# Fitting a minibinder to charged helices and an exposed strand

How can one small protein suit a surface where arginines, aspartates and small nonpolar side chains crowd together beside an exposed strand? This site on a Streptomyces SMODS and SLOG-associating 2TM effector domain-containing protein poses that problem.

The target sequence, possibly a single domain, is: MGSILDVSGELATVGATAASALVVAMAGDGWRGFRGWLGSWFGRGGESAAARQLDRLDRDRAALVAVPEDERADRAGDLSAAWAVRLQDAADEDHEAAQELLDYVKQWRSDHPEAAPQVTVVRQRAEAKGKSHVTQVGRDQTVINPGRS

The 81-residue starting minibinder is: SEEYIEEMLKQAEEALKKYGLSEDFIKEILDRLYEILKEFDPDKDDIKKFKLKDKKTGDEVIVKVFDDYDGYPVVVLHRLN

Predicted starting complex, target first:
Amino acid sequence: MGSILDVSGELATVGATAASALVVAMAGDGWRGFRGWLGSWFGRGGESAAARQLDRLDRDRAALVAVPEDERADRAGDLSAAWAVRLQDAADEDHEAAQELLDYVKQWRSDHPEAAPQVTVVRQRAEAKGKSHVTQVGRDQTVINPGRS
Amino acid sequence: SEEYIEEMLKQAEEALKKYGLSEDFIKEILDRLYEILKEFDPDKDDIKKFKLKDKKTGDEVIVKVFDDYDGYPVVVLHRLN
């Protein structure tokens, strides 16, 4: 259990935290459980919203598992970046939904400790961080989304 | 819509200028981004990514384009060096 400030910080990045775990689940064990839970979670916004997001999840998973093994980590990072935005969008609309997502992902990670290295790799690739072992160059990332302004 | 693409490109140009990239390199990035945005379809494979390198300066940028929760385009710009 963290402090109130720790929880607020975790909710501000819950989309990225959840996306990393989601994409690892897509490529391994636990996909159907994670998918099913997200379907219920998206369903808070209505059946049409849930169906749209589940269809996107299914297409994204199919695309991920279809790429050659040596390309999968890069694709996973790209998918994680996209789902971080989508999940954070949904979480920002409903504080209780954001907390439920965070709680689910924490439980999922507790249930899948063997996934931790992969989740870290996926998150790093989603953020497109370059030479982190050499910090002579500042890394700039800019997210442009005029439809949300 | 064309207005949405124009606004996206304007914001992308401003960000790329802040990265300190050359005008020629920025134009190359924006031209390629425009082609992707023109064909953007949130109902298909919606993640596009490209990397460009300015041969004169060595600057590298990765660009990702995907749709947000509601299907609007998102552009992520990463300066690598």
């Amino acid at each position: 259990m963290g402090s109130i400030l720790d929880v607020s910080g975790e909710l501000a990045t819950v989309g990225a935290t959840a996306a990393s775990a989601l994409v690892v689940a897509m490529a391994g064990d636990g996909w159907r459980g994670f998918r099913g839970w997200l379907g219920s979670w998206f369903g808070r916004g209505g059946e049409s919203a849930a169906a749209r997001q589940l269809d996107r999840l299914d297409r994204d998973r199919a695309a991920l598992v279809a790429v050659p093994e040596d390309e999968r980590a890069d694709r996973a990072g790209d998918l994680s970046a996209a789902w971080a935005v989508r999940l954070q969008d949904a979480a920002d609309e409903d504080h209780e939904a954001a907390q439920e997502l965070l709680d689910y992902v924490k439980q999922w990670r507790s249930d899948h400790p063997e996934a931790a290295p992969q989740v870290t790799v996926v998150r790093q690739r989603a953020e497109a961080k370059g030479k982190s072992h050499v910090t002579q160059v500042g890394r700039d990332q800019t997210v442009i989304n005029p439809g949300r302004s | 819509s064309e207005e949405y693409i124009e606004e996206m490109l304007k914001q992308a140009e401003e960000a790329l200028k802040k990265y300190g990239l050359s005008e020629d390199f920025i134009k190359e990035i924006l031209d390629r981004l425009y082609e992707i945005l023109k064909e953007f379809d949130p109902d298909k494979d919606d993640i596009k990514k490209f990397k460009l390198k300015d041969k004169k300066t060595g600057d590298e940028v990765i660009v990702k384009v995907f749709d947000d929760y509601d299907g609007y385009p998102v552009v992520v710009l990463h300066r690598l060096n």

All structures and outcomes here are model predictions, and experiments might show otherwise. Each mutant is compared with the current lead, the best design so far.

## 1. V75Q

Before V75Q goes on the order sheet, does it hurt predicted binding? Yes, severely. The binder's Val75, in its third strand, pairs backbone to backbone with target Ile144. With glutamine, the model cannot place the binder reliably. Valine's branched side chain favors strands, so it may support this pairing.

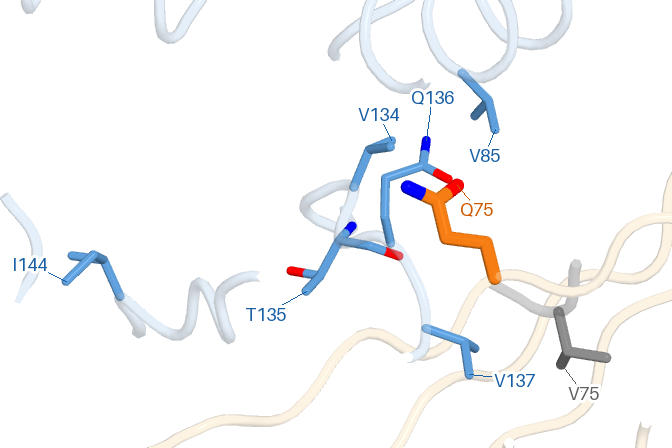
V75Q near target Val134 and Ile144, with the old side chain gray, the new one orange and target residues blue. Here and below, any dashes link polar atoms that lie close in one sampled model; only those that persist from model to model count as bonds in the text.

## 2. H78Q

Is predicted binding worse or better with H78Q? Better. On the same binder strand, His78 touches target Ala128 and Gln141 and hydrogen-bonds to the latter. Glutamine only rests against Gln141, so the contacts do not explain the gain. This mutant becomes the current lead.

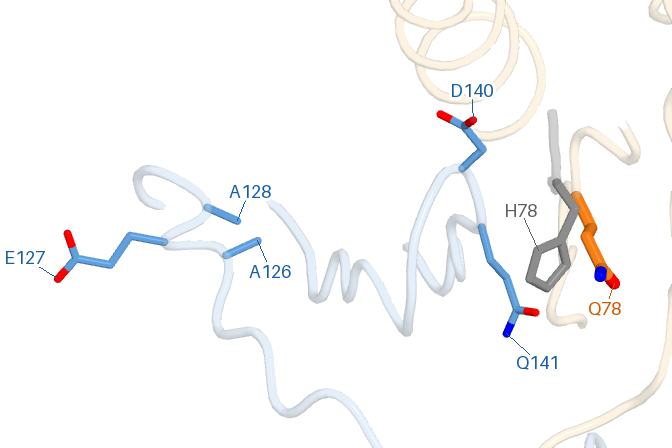
H78Q beside target Ala128 and Gln141.

## 3. D68P

Does the D68P mutant lose predicted affinity? Yes, a great deal. The binder's Asp68, ending the second strand, hydrogen-bonds to target Asn145 and, through its backbone, to Arg56. It also pairs with target Arg148 while sitting near the like-charged Asp89. Proline leaves no trustworthy model of the complex, perhaps because its ring distorts the backbone here.

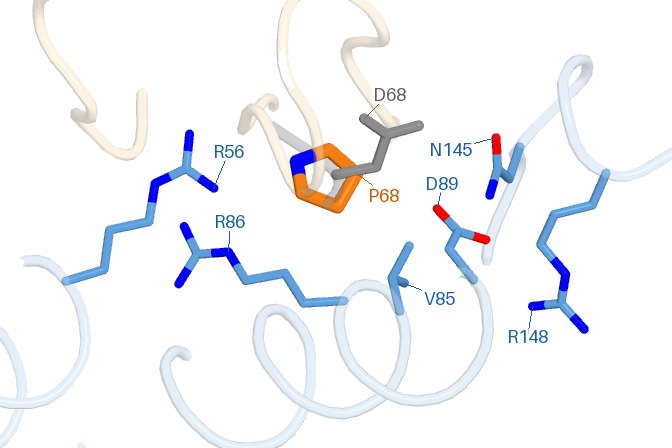
D68P among target Arg56, Asp89, Asn145 and Arg148.

## 4. D68N

Before you order D68N, should you expect binding to suffer? No, it is predicted to improve. Asparagine keeps the hydrogen bonds to target Arg56 and Asn145, shedding both the Arg148 salt bridge and the repulsion from Asp89. That relief plausibly outweighs the lost bridge. Elsewhere, binder Val74 gains contact with target Val85, and binder Glu7 leaves target Pro146. The current lead becomes H78Q/D68N.

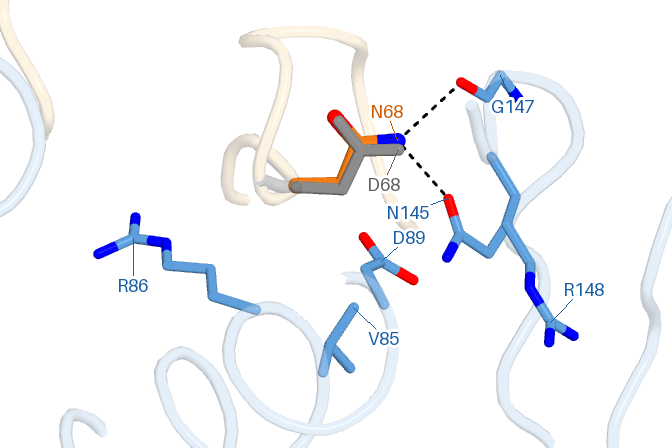
D68N near target Asp89, Asn145 and Arg148.

## 5. Q78F

Does modelled binding get worse or better with Q78F? Worse. The binder's Gln78 touches only target Gln141, whereas phenylalanine also reaches Ala126, Glu127 and Ala128. A large nonpolar ring may suit this partly polar patch poorly, however much of it the ring covers.

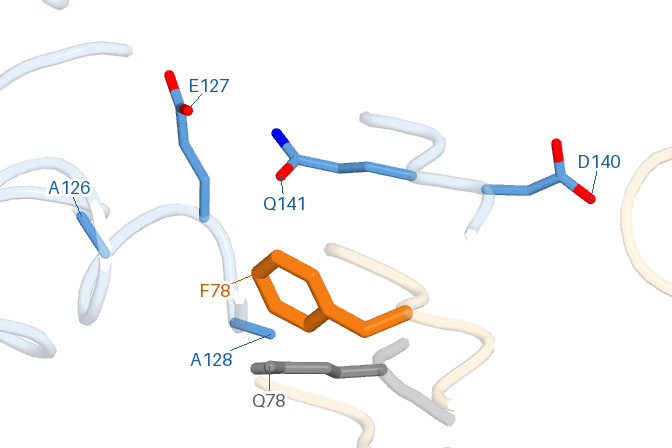
Q78F against target Ala126, Glu127, Ala128 and Gln141.

## 6. Q11F

Is Q11F expected to cost affinity? No, predicted affinity is roughly preserved. In the binder's first helix, Gln11 hydrogen-bonds to target Ser132 and lies against Val134 and Ile144. Phenylalanine trades that bond for added contact with Lys131, His133 and Pro146, while binder Tyr19 and Gln78 each lose a contact. These changes seem to cancel, and Gln11 stays.

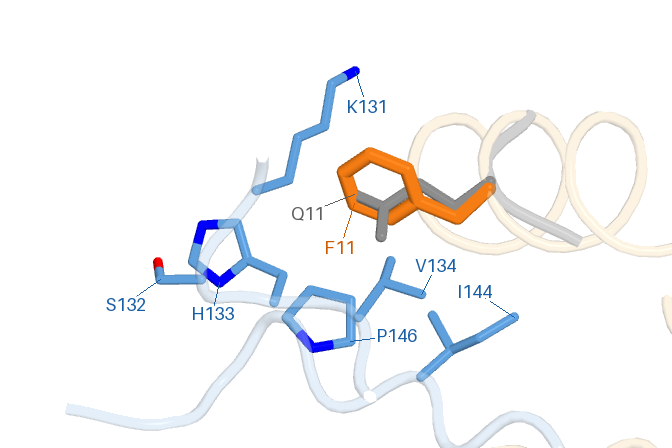
Q11F near target Ser132, Val134, Ile144 and Pro146.

## 7. L77Y

Before L77Y joins an order, does the model say it hurts binding? Yes, it does. The binder's Leu77 pairs its backbone with target Thr142 and lays its side chain on Ile144. Tyrosine keeps the pairing but touches Thr142 instead of Ile144, and binder Ala15 and Tyr19 lose packing against target Thr142 and Asp140, respectively. The bulkier ring probably disturbs the fit.

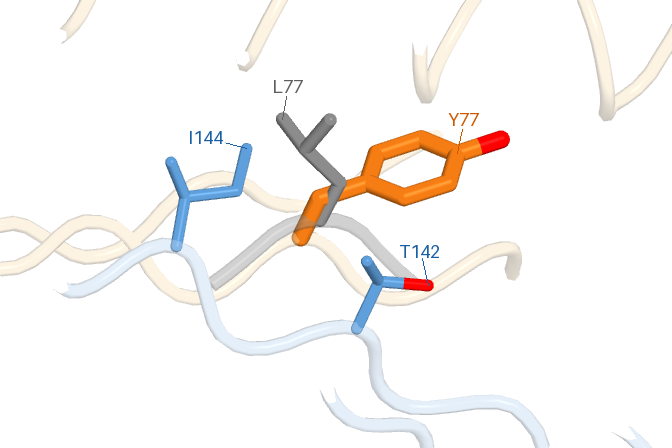
L77Y beside target Thr142 and Ile144.

## 8. D67S

With D67S, is computed binding worse or better? Better. Asp67, in the binder's second strand, forms salt bridges and backbone hydrogen bonds with target Arg56 and Arg86. Serine hydrogen-bonds to both and keeps the backbone bond to Arg86. A small hydroxyl may satisfy these arginines without the cost of stripping water from a charge. The current lead becomes H78Q/D68N/D67S.

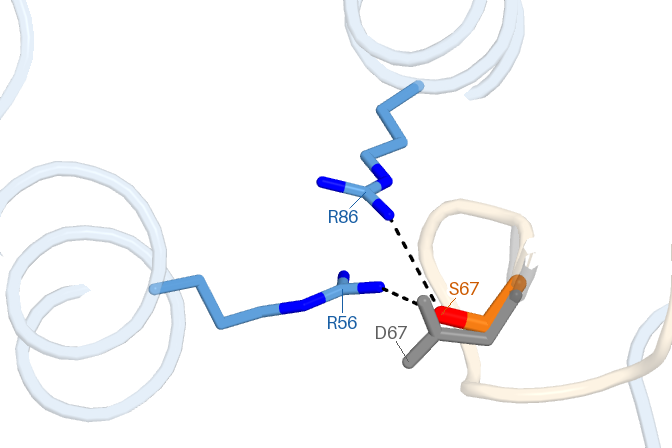
D67S with target Arg56 and Arg86.

## 9. I47E

Does the I47E mutant lose affinity in the model? Yes, it does. Ile47, in a binder loop, nestles against target Asp78 and Leu79. Glutamate gives up both contacts, pairing with Arg75 but approaching the negative Asp60. The new salt bridge apparently cannot repay the lost packing and added repulsion.

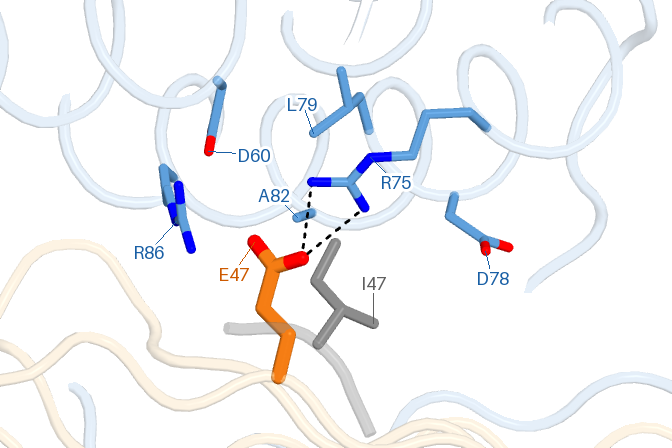
I47E among target Asp60, Arg75, Asp78 and Leu79.

## 10. I47K

Before ordering I47K, would you expect it to harm binding? The prediction is yes, badly. Replacing the binder's isoleucine, lysine still touches target Leu79 and pairs with Asp60, but leaves Asp78 and approaches the positive Arg86. Binder Asp45 loses its salt bridges to target Arg56 and Arg59, while binder Asp46 gains bridges to Arg56 and Arg86. Either charge at position 47 meets a like charge, which may explain why both fare poorly.

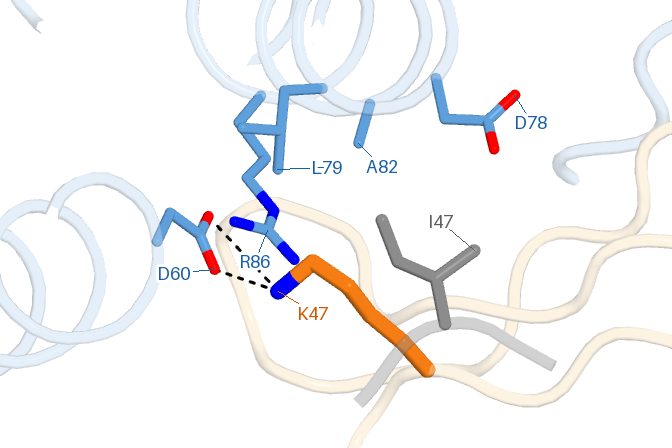
I47K among target Asp60, Leu79 and Arg86.

## 11. Q78H

Is predicted binding worse or better with Q78H? Neither; it stays about level. The binder's Gln78 now touches target Arg139 and Gln141. Histidine leaves Arg139, reaches Glu127 and Ala128, and hydrogen-bonds to Gln141, while binder Lys64 gains a bond to target Ala126's backbone. Glutamine stays, but its earlier advantage evidently depends on context or is uncertain.

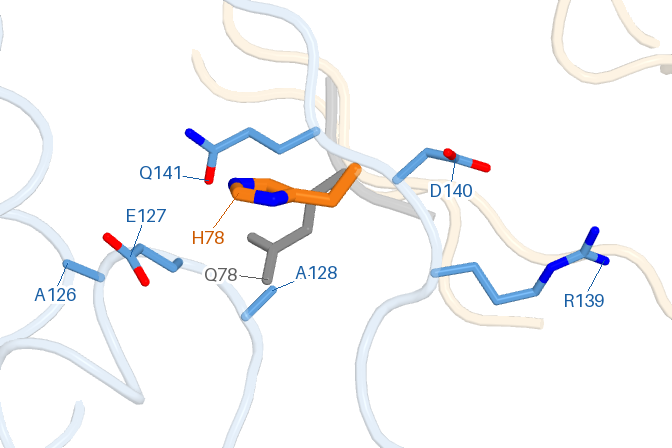
Q78H near target Glu127, Ala128, Arg139 and Gln141.

## 12. I47V

Does I47V reduce predicted affinity? No, it is about the same. Valine, one carbon smaller than the binder's isoleucine, keeps contact with target Asp78 but loses Leu79. Set beside the charged mutants, this suggests that staying nonpolar matters more than reaching Leu79. Ile47 remains.

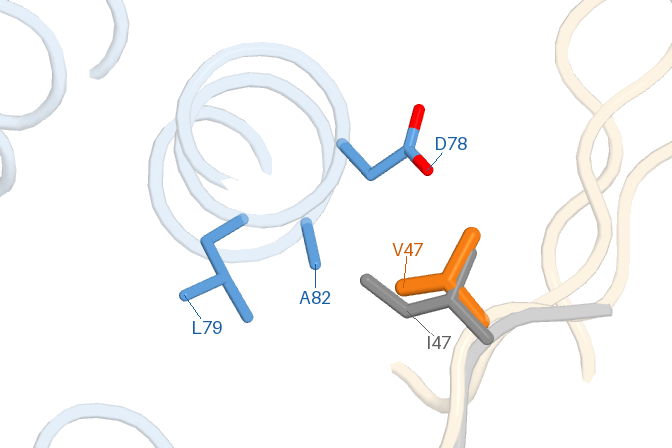
I47V beside target Asp78 and Leu79.

## 13. K49P

Before K49P goes on the order sheet, is it predicted to hurt? Yes, modelled binding suffers. Lys49, in the binder's first strand, forms salt bridges with target Asp74 and Asp78. Proline makes neither and only grazes Asp78. It may also strain the strand, so this mutant alone cannot separate charge from shape.

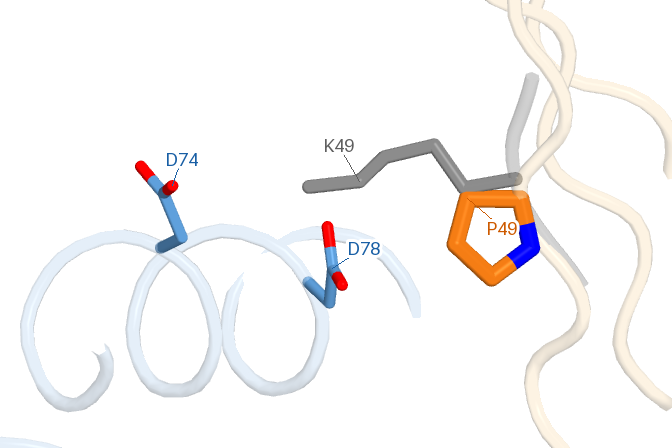
K49P facing target Asp74 and Asp78.

## 14. N68K

Does expected binding turn worse or better with N68K? Far worse. Lysine keeps binder Asn68's hydrogen bond to target Asn145 and pairs with Asp89, but loses the backbone bond to Arg56. Binder Asp45 also loses its salt bridges to target Arg56 and Arg59, although Asp46 picks up Arg56. A long positive side chain probably fits poorly in this arginine-rich spot.

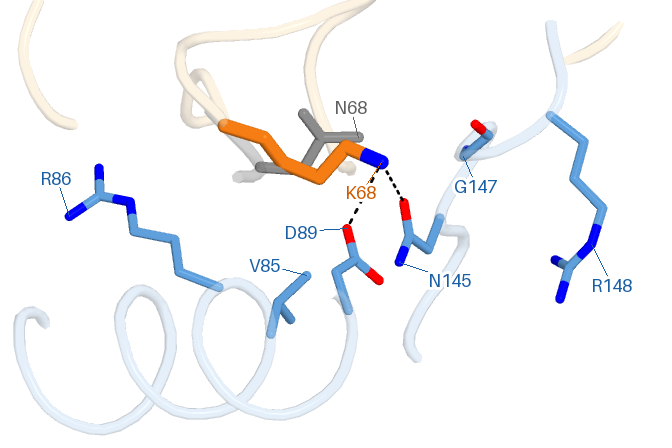
N68K among target Arg86, Asp89, Asn145 and Arg148.

## 15. F66R

Does the F66R mutant lose computed affinity? Yes, heavily. Phe66, in the binder's second strand, covers a nonpolar helical patch of target Ala81, Ala82 and Val85. Arginine touches only Ala82, and binder Asp45 again loses its salt bridges. The patch offers a charge no partner, which likely contributes to the drop.

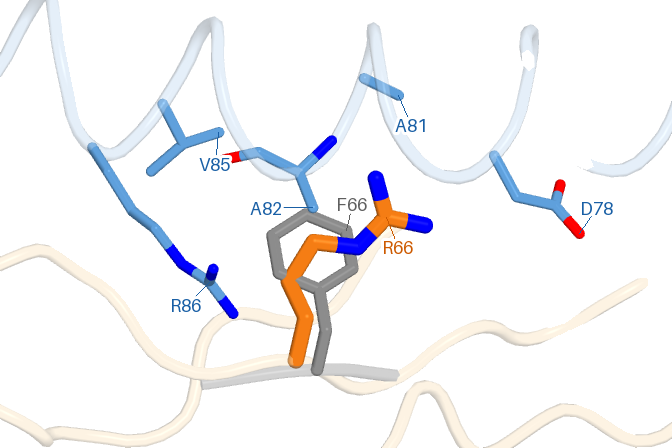
F66R over target Ala81, Ala82 and Val85.

## 16. Y69K

Before you order Y69K, does the model foresee harm to binding? Yes, serious harm. The binder's loop residue Tyr69 lies against target Phe42, Gln53, Arg86, Asp89 and Ala90, with backbone hydrogen bonds to Gln53, Arg56 and Asp89. Lysine gains a salt bridge to Glu93 but loses packing on Phe42 and Gln53 and the bonds to Arg56 and Asp89. Binder Tyr4, Tyr72 and Leu77 lose contacts too, suggesting that the ring anchors the wider interface.

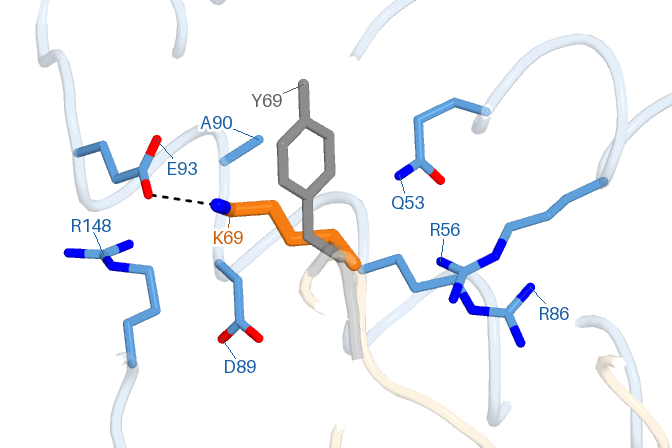
Y69K among target Gln53, Arg56, Arg86, Asp89 and Glu93.

## 17. F66L

Is modelled binding worse or better with F66L? Neither; it is essentially unchanged. Like the binder's phenylalanine, leucine covers target Ala81, Ala82 and Val85. The patch seems to need nonpolar bulk, aromatic or not. Phe66 is kept.

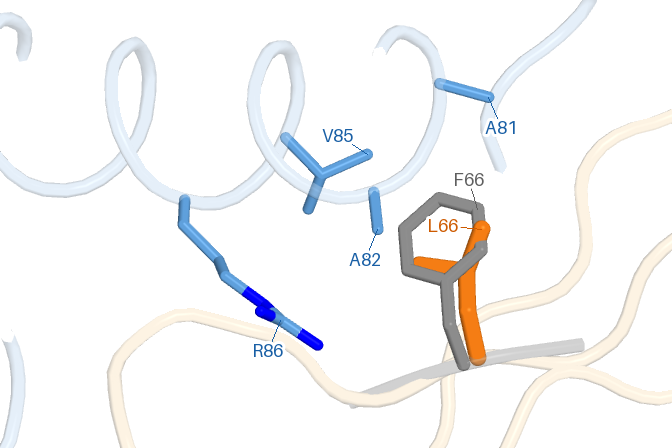
F66L over target Ala81, Ala82 and Val85.

## 18. K49M

Does the K49M mutant lose predicted affinity? Yes, it does. Methionine resembles the binder's lysine in length and flexibility, but forms no salt bridges with target Asp74 and Asp78 and scarcely reaches the latter. A new hydrogen bond from binder Tyr19 to target Asp140's backbone does not compensate. Together with proline, this points to lysine's charge as the useful feature.

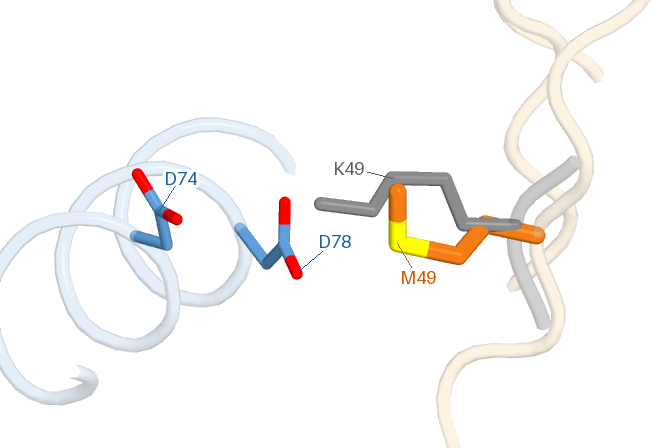
K49M facing target Asp74 and Asp78.

## What this target wants

The best design is H78Q/D68N/D67S, predicted to bind far better than the start, with a confidently modelled interface.

Its sequence is: SEEYIEEMLKQAEEALKKYGLSEDFIKEILDRLYEILKEFDPDKDDIKKFKLKDKKTGDEVIVKVFSNYDGYPVVVLQRLN

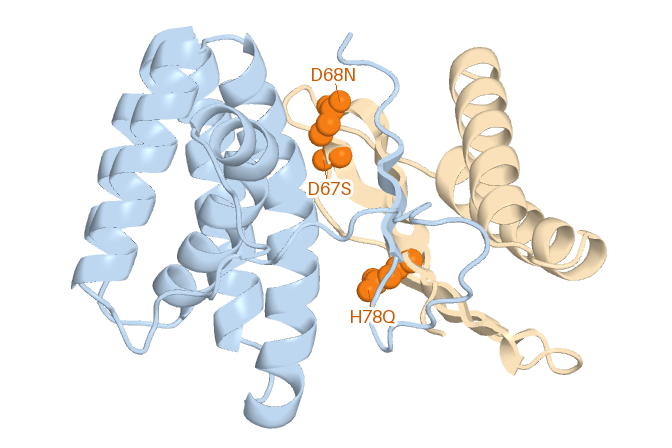
The final complex, with the target pale blue, the binder pale orange and side chains that differ from the start as orange spheres.

The predictions favor a binder whose third strand pairs with target Asp140, Thr142 and Ile144, keeping valine at binder position 75 and leucine at 77. Binder position 78 accepts polar glutamine or histidine, and position 11 tolerates glutamine or phenylalanine.

Against the target's helices, they favor Tyr69 as the binder's anchor, phenylalanine or leucine at 66, and isoleucine or valine at 47. Binder Lys49 supplies positive charge for target Asp74 and Asp78. Where the target's charges intermingle, compact neutral hydrogen-bonding side chains do best: serine at binder position 67 and asparagine at 68.

The predictions argue against proline at binder positions 49 and 68, large rings like tyrosine at 77 or phenylalanine at 78, either charge at 47, and positive charge at 66, 68 or 69. On this mixed surface, a new salt bridge is expected to be a poor trade when it costs packing or backbone hydrogen bonds.